A phenylalanine on a helix of the target, a DUF7574 domain-containing protein from Omegavirus, sits among side chains from several helices of a 64-residue minibinder. Around it the target offers a proline, a leucine and an isoleucine, bordered by charged residues. Every structure and outcome described here comes from computational prediction, and none from measurement.

Target sequence: MTYGNYNNLNLTEVVEVSTYRECYDWRVLGVWWHEETNSYRVSTDAGCSCNSPWEYRKSLEDYGPPLTYVEARTKIQKEHFDPDCFSEKLDAIEKLVQFERNRQV

Starting binder sequence: MKRYTAEEIERMSYEEQERYAFELMEGDLELAAEMRRVYRESGGNFADAVEAFIVAVLAREAAQ

Folding the sequences together gives this model.
């Protein structure tokens, strides 16, 4: 995992998955937890072999609005994943559920 | 949550079926594991697997 700009924003990575399967182009969905606002952030990014996910994201707002657990889960569920990335969509949901359960202990 | 007949499920697009499958799972890790098994057993035919999963879950609930 590359250190993106989100390390400086106190975002904890919950999961990052590909939503598109091609050799040279990439699309990703990321989920983060932000303790200070007690919220999840869900965002997507896209690019090619010449750049990296999240590299142009500089502020907390660039990672999305603050979301509750249910809102974050819904945003993942509604997001378009290529059918070939179905298992990645399952991974994202599972990681979010596990993270939320662990937070509540 | 809405319940649909098998015929109504069959008329849905893949995107609609996928969305509904995730609503049915609603964070239930056992259902997610079941979906993953059905997908692997289908030989990677995700469209057939998602539809089969939905129909099986609804049939099981109706039998309760």
């Amino acid at each position: 995992m590359t250190y993106g700009n989100y390390n400086n924003l106190n975002l904890t990575e919950v999961v990052e998955v590909s939503t598109y399967r091609e050799c040279y182009d990439w699309r990703v969905l990321g989920v983060w937890w932000h303790e200070e606002t007690n919220s999840y952030r869900v965002s997507t990014d896209a690019g090619c072999s010449c750049n990296s996910p999240w590299e142009y994201r500089k502020s907390l707002e660039d990672y999305g609005p603050p979301l509750t657990y249910v809102e974050a889960r819904t945003k993942i569920q509604k997001e378009h994943f290529d059918p070939d990335c179905f298992s990645e969509k399952l991974d994202a949901i599972e990681k979010l559920v596990q993270f939320e359960r662990n937070r509540q202990v | 949550m809405k319940r649909y007949t098998a015929e109504e499920i069959e008329r849905m697009s893949y995107e609609e079926q996928e969305r509904y499958a995730f609503e049915l799972m609603e964070g239930d890790l056992e259902l997610a594991a079941e979906m993953r098994r059905v997908y692997r057993e289908s030989g990677g035919n995700f469209a057939d697997a998602v539809e089969a999963f939905i129909v099986a879950v609804l049939a099981r609930e109706a039998a309760q």

That phenylalanine is the target's F86, and its nonpolar neighbours are P83, L90 and I93. The binder faces them with helices 2, 3 and 4. Each step makes one change to the working design, the best binder sequence so far, and only improvements are carried forward.

## Step 1: Position 22, leucine

Changing F to L at position 22 is expected to give a weaker binder. On binder helix 2, F22 rests against the target's Q77, F86, K89, L90 and I93 and shares a backbone hydrogen bond with Q77. With leucine, the model finds no reliable placement for the binder. Leucine is also hydrophobic, so the ring's size or flat shape probably matters. F22 stays.

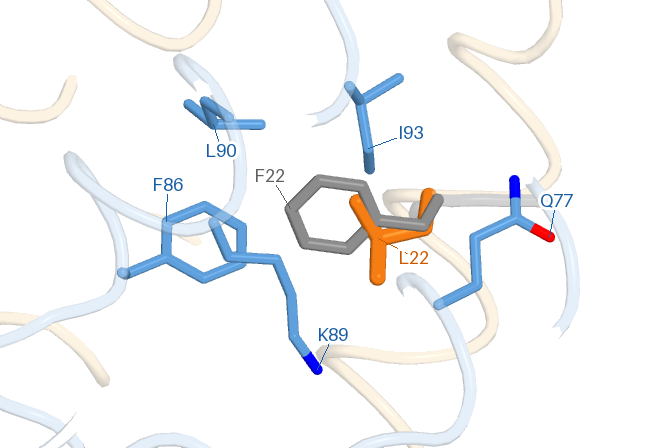
F to L at position 22, with the old side chain in gray, the new one in orange, and target residues Q77, F86, K89, L90 and I93 in blue. Dashes in these pictures mark polar contacts in a single prediction; the description keeps to bonds found in a majority of the models.

## Step 2: Position 22, methionine

With F to M at position 22, the design is far less likely to bind, by the model. Again the predicted complex is uncertain. Methionine is long and flexible, but it apparently cannot replace a broad, rigid ring against the target's F86, L90 and I93. The working design keeps phenylalanine.

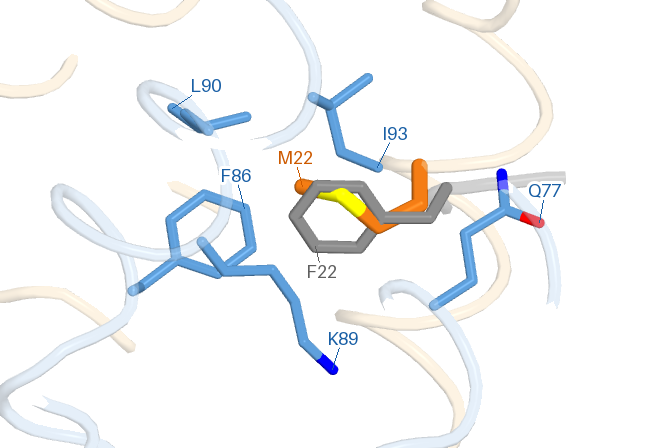
F to M at position 22, beside target residues Q77, F86, K89, L90 and I93.

## Step 3: Position 26, aspartate

The variant with E to D at position 26 is expected to be a stronger binder. In a binder loop, E26 only grazes the target's R73, whereas D26 forms a salt bridge with it. The charge is unchanged, so the shorter side chain probably positions its carboxylate better. D26 joins the working design.

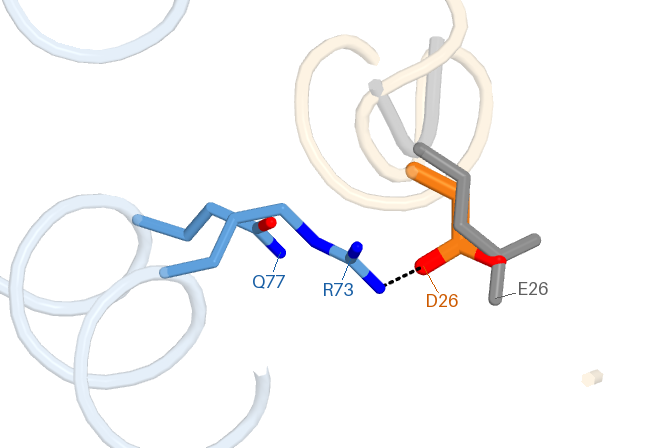
E to D at position 26, with target residues R73 and Q77.

## Step 4: Position 18, arginine

A much weaker binder is expected from E to R at position 18. E18, on binder helix 2, lies against the target's F86 and forms a salt bridge with its K89. The arginine variant has no dependable predicted complex. A likely reason is that reversing the charge turns attraction to the lysine into repulsion. E18 remains.

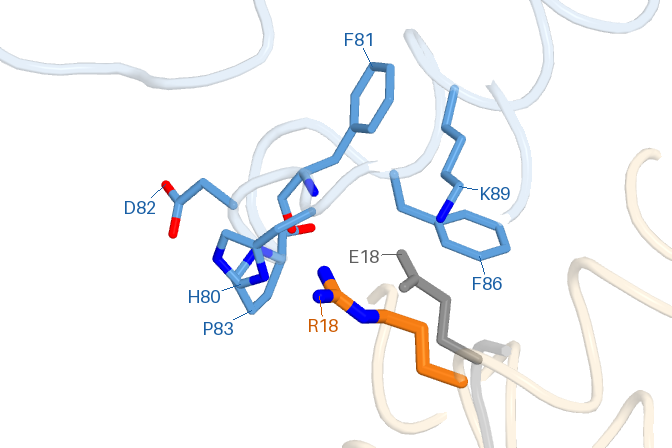
E to R at position 18, overlaid on the earlier design's pose, near target residues F81, P83, F86 and K89.

## Step 5: Position 27, leucine

By the model, G to L at position 27 makes binding far less likely. This binder loop glycine makes only glancing contact with the target's Y69, R73, Q77 and V97, and with leucine the binder cannot be placed with confidence. There may be no room for a side chain, or the loop may need backbone angles that glycine adopts easily. G27 is retained.

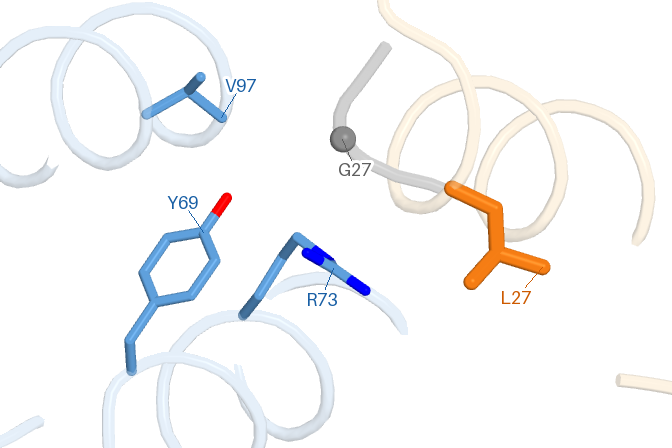
G to L at position 27, overlaid on the earlier design's pose, with target residues Y69, R73 and V97.

## Step 6: Position 29, histidine

Changing L to H at position 29 is expected to yield a much weaker binder. L29, on binder helix 3, nestles against the target's E94, V97 and R101. Even charged residues have nonpolar stems, and leucine plausibly covers these along with the valine. The polar histidine ring may do this poorly, and it leaves the binder's placement unresolved. L29 stays.

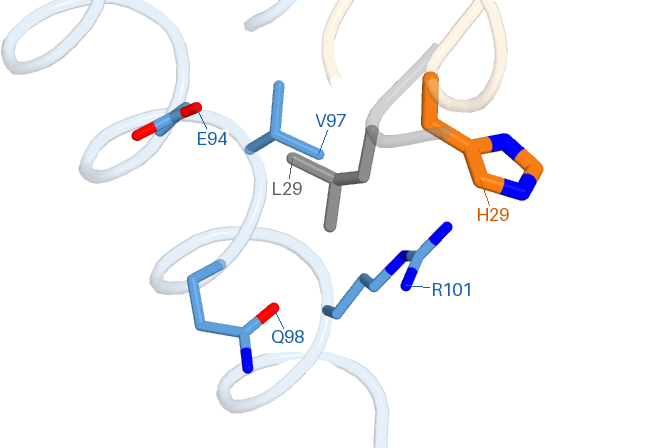
L to H at position 29, overlaid on the earlier design's pose, with target residues E94, V97, Q98 and R101.

## Step 7: Position 36, asparagine

After R to N at position 36, the design is much less likely to bind, by the model. From binder helix 3, R36 lies across the target's L90 and forms salt bridges with D91 and E94. No trustworthy complex emerges with asparagine, which lacks the charge and probably the reach to engage those acids. The change is dropped.

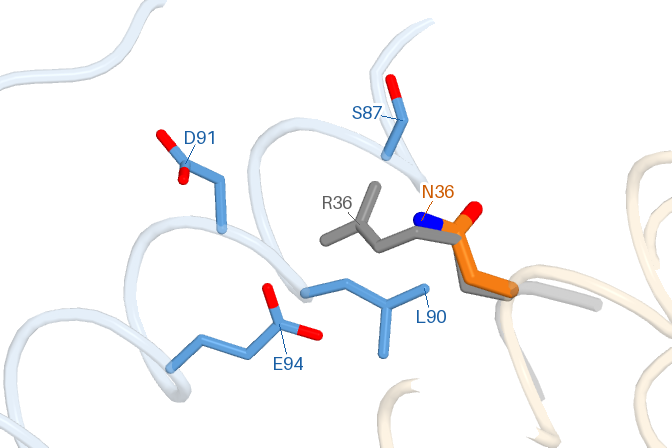
R to N at position 36, beside target residues S87, L90, D91 and E94.

## Step 8: Position 29, lysine

The design with L to K at position 29 is expected to be a far weaker binder. Leucine's contacts with the target's E94, V97 and R101 give way to an uncertain complex. Lysine could in principle pair with E94, but placing a positive charge beside V97 and R101 may cost more than that would gain. Leucine is kept.

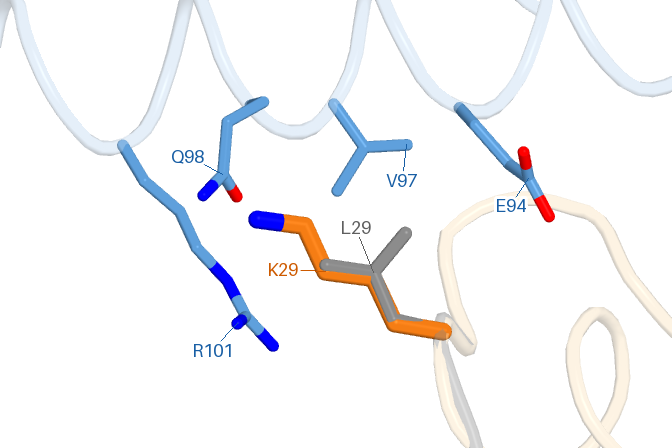
L to K at position 29, overlaid on the earlier design's pose, with target residues E94, V97, Q98 and R101.

## Step 9: Position 18, tyrosine

Binding becomes far less likely, by the model, with E to Y at position 18. An aromatic ring might seem a good partner for the target's F86, which E18 touches, yet no convincing arrangement is found. Tyrosine is neutral, which suggests that losing the salt bridge to the target's K89 is costly even without a charge reversal. E18 stays.

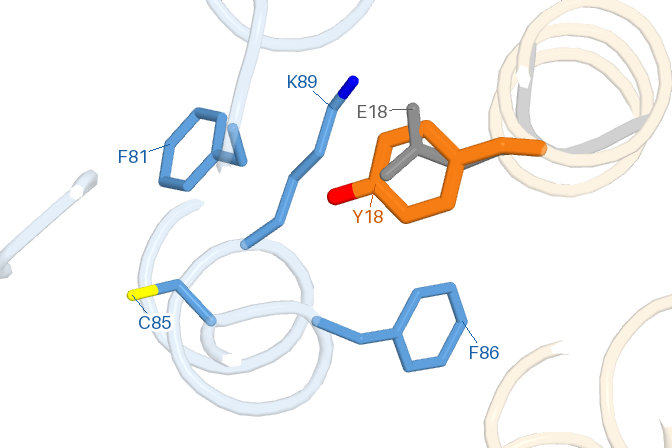
E to Y at position 18, overlaid on the earlier design's pose, with target residues F81, C85, F86 and K89.

## Step 10: Position 9, valine

With I to V at position 9, the design is about as likely to bind as before, by the model. This position is on binder helix 1, and neither residue makes lasting contact with the target. A small trim away from the interface appears to be tolerated, but it brings no gain, so I9 remains.

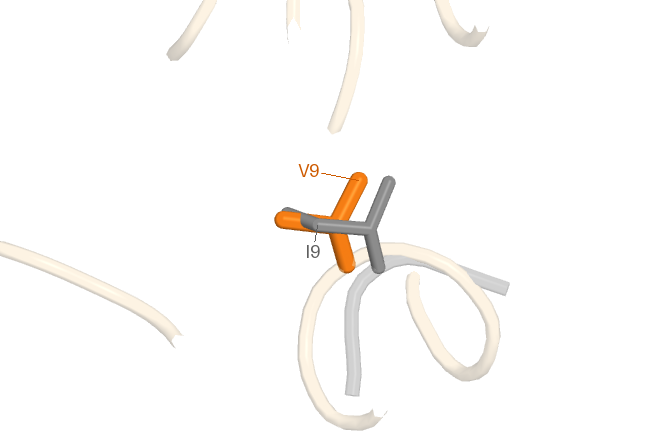
I to V at position 9, with no target residue close enough to be drawn.

## Step 11: Position 46, leucine

A much stronger binder is expected from F to L at position 46. On binder helix 4, F46 contacts the target's P83, while L46 keeps that contact and also meets F86. The smaller side chain probably settles against these residues more easily than a bulky ring does. L46 joins D26 in the working design.

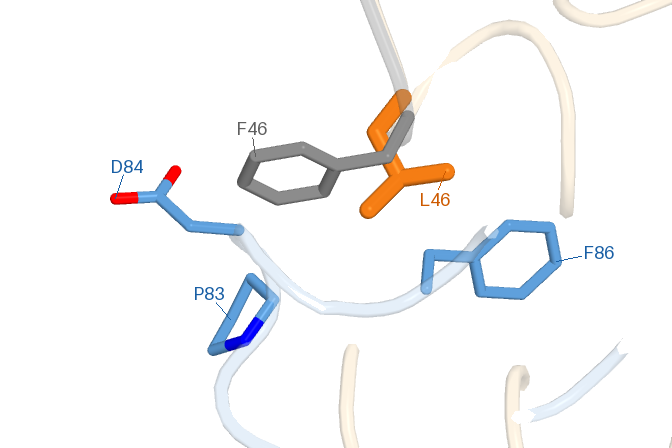
F to L at position 46, beside target residues P83, D84 and F86.

## Step 12: Position 36, methionine

Changing R to M at position 36 leaves the design far less likely to bind, by the model. Methionine could mimic the arginine stem against the target's L90, but it cannot form the salt bridges with D91 and E94, and the binder's position becomes uncertain. Together with the asparagine result, this points to a need for positive charge. R36 is kept.

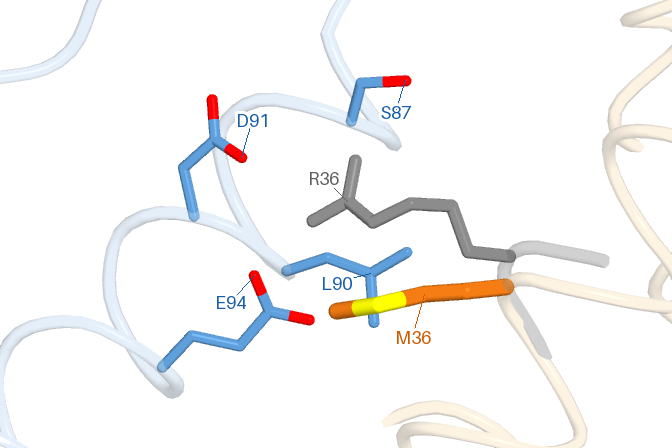
R to M at position 36, overlaid on the earlier design's pose, with target residues S87, L90, D91 and E94.

## Step 13: Position 32, isoleucine

The variant with A to I at position 32 is expected to be a stronger binder. Old and new residues alike touch the target's E94 from binder helix 3. Elsewhere, the binder's L29 gains contact with the target's Q98, while F22 loses its backbone hydrogen bond to the target's Q77. Isoleucine may fill the space over E94 more fully, though these mixed shifts do not settle the cause. I32 is carried forward.

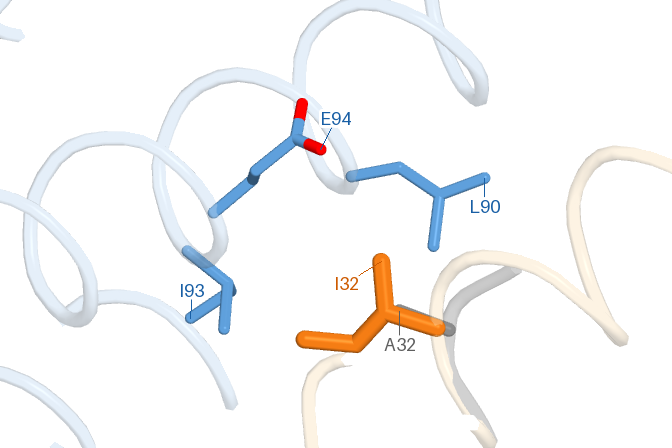
A to I at position 32, with target residues L90, I93 and E94.

## Step 14: Position 29, proline

By the model, L to P at position 29 makes the design less likely to bind. L29 now lies against the target's E94, V97, Q98 and R101, whereas proline only brushes V97 and R101. The lost coverage is the simplest explanation, although proline may also disturb the binder's helix. The change is set aside.

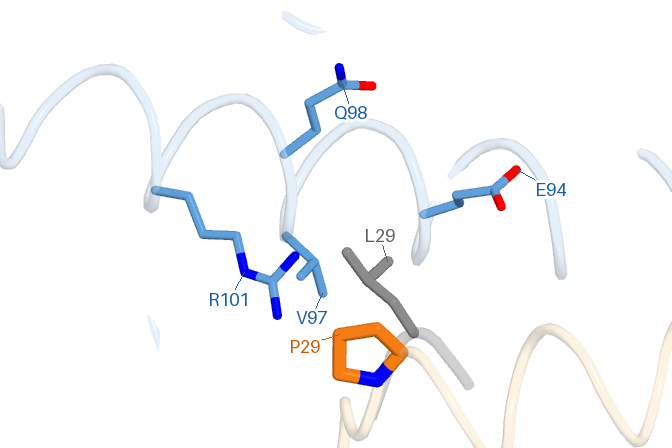
L to P at position 29, beside target residues E94, V97, Q98 and R101.

## Step 15: Position 29, alanine

A weaker binder is expected from L to A at position 29. Of leucine's contacts, only a faint one with the target's R101 survives, and a contact gained between the binder's Y14 and the target's P83 does not compensate. Alanine suits helices well, so missing bulk is the likely cause. L29 remains.

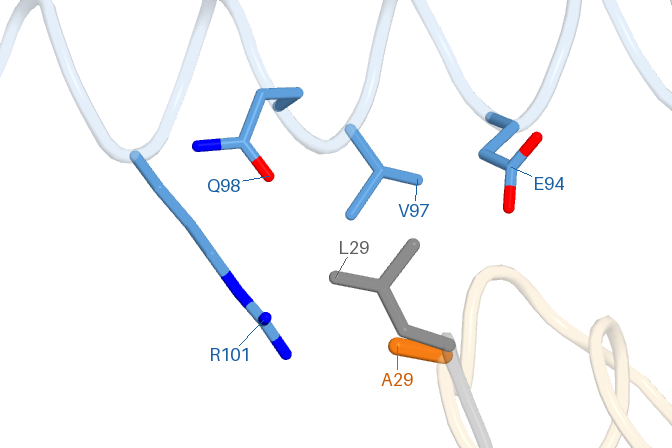
L to A at position 29, with target residues E94, V97, Q98 and R101.

## Step 16: Position 18, tryptophan

With E to W at position 18, the design is expected to be a much weaker binder. Tryptophan spreads over the target's F81, P83, F86 and K89, but the salt bridge to K89 is gone. Every replacement tried here removes the negative charge and fares badly, suggesting that the ion pair is worth more than broader contact. E18 stays.

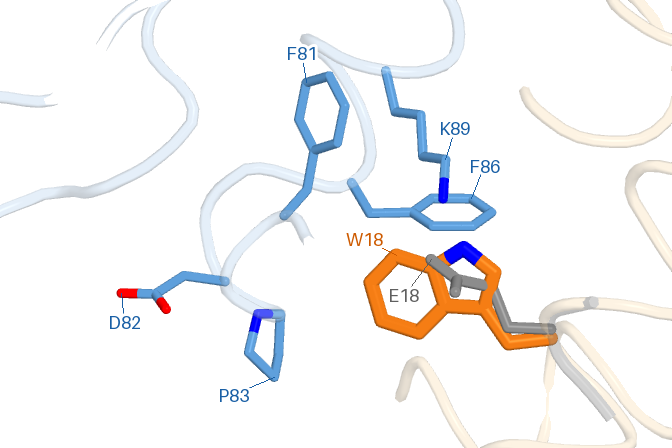
E to W at position 18, among target residues F81, D82, P83, F86 and K89.

## Step 17: Position 46, proline

Changing L to P at position 46 leaves binding about equally likely, by the model. Like leucine, proline meets the target's P83 and F86, so a compact nonpolar residue seems sufficient. Meanwhile the binder's Y14 gains contact with the target's P83, and its L29 loses contact with the target's E94. The working design keeps L46.

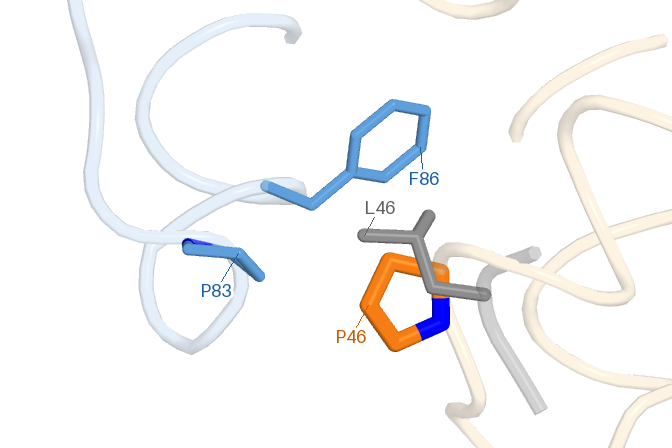
L to P at position 46, beside target residues P83 and F86.

## Step 18: Position 29, tyrosine

The design with L to Y at position 29 is less likely to bind, by the model. Tyrosine still touches the target's E94 and R101 but loses V97 and Q98. Its flat ring apparently fits this surface less well than branched leucine, despite being larger. L29 is retained.

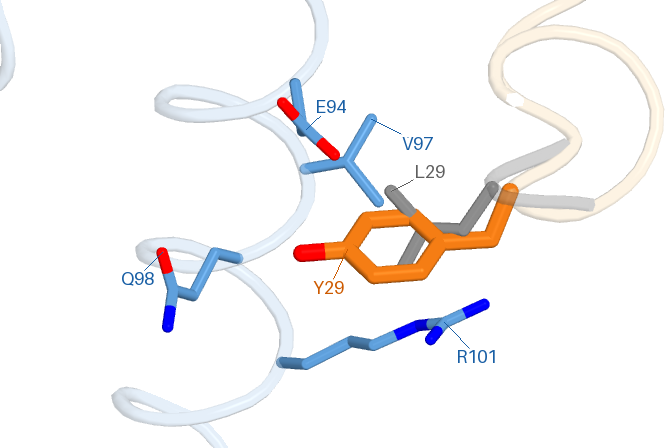
L to Y at position 29, with target residues E94, V97, Q98 and R101.

## What the target wants

The best design in the series carries E to D at position 26, A to I at position 32 and F to L at position 46. It is expected to be a much stronger binder than the start, and its interface is predicted with confidence.

Final binder sequence: MKRYTAEEIERMSYEEQERYAFELMDGDLELIAEMRRVYRESGGNLADAVEAFIVAVLAREAAQ

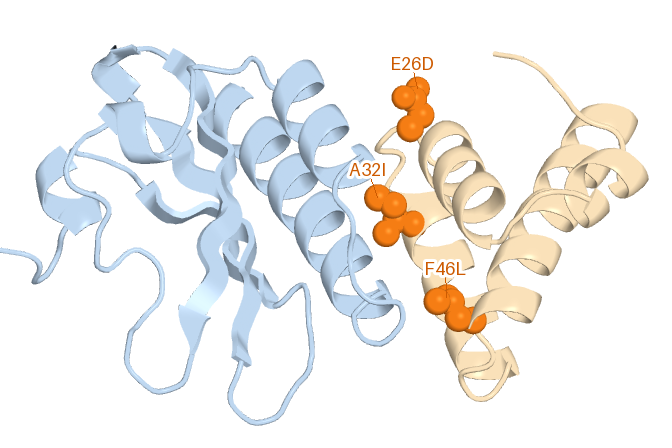
The whole final complex, with the target in pale blue, the binder in pale orange and the side chains that differ from the start as orange spheres.

The predictions favor a nonpolar centre over the target's P83, F86, L90 and I93, with phenylalanine at binder position 22 and a compact residue, leucine or proline, at 46. The binder's M25, M35, Y39 and V50 also line this patch, though none is varied here. Further along the target helix, the preference is for leucine at 29, against E94, V97, Q98 and R101, and for isoleucine over alanine at 32.

Around that centre, the predictions favor complementary charges: binder E18 with target K89, binder D26 with target R73, and binder R36 with target D91 and E94. They argue against trading the charge at 18 or 36 for nonpolar contact, giving up the ring at 22, putting a bulky residue in place of G27, or replacing L29 with something smaller, charged or aromatic.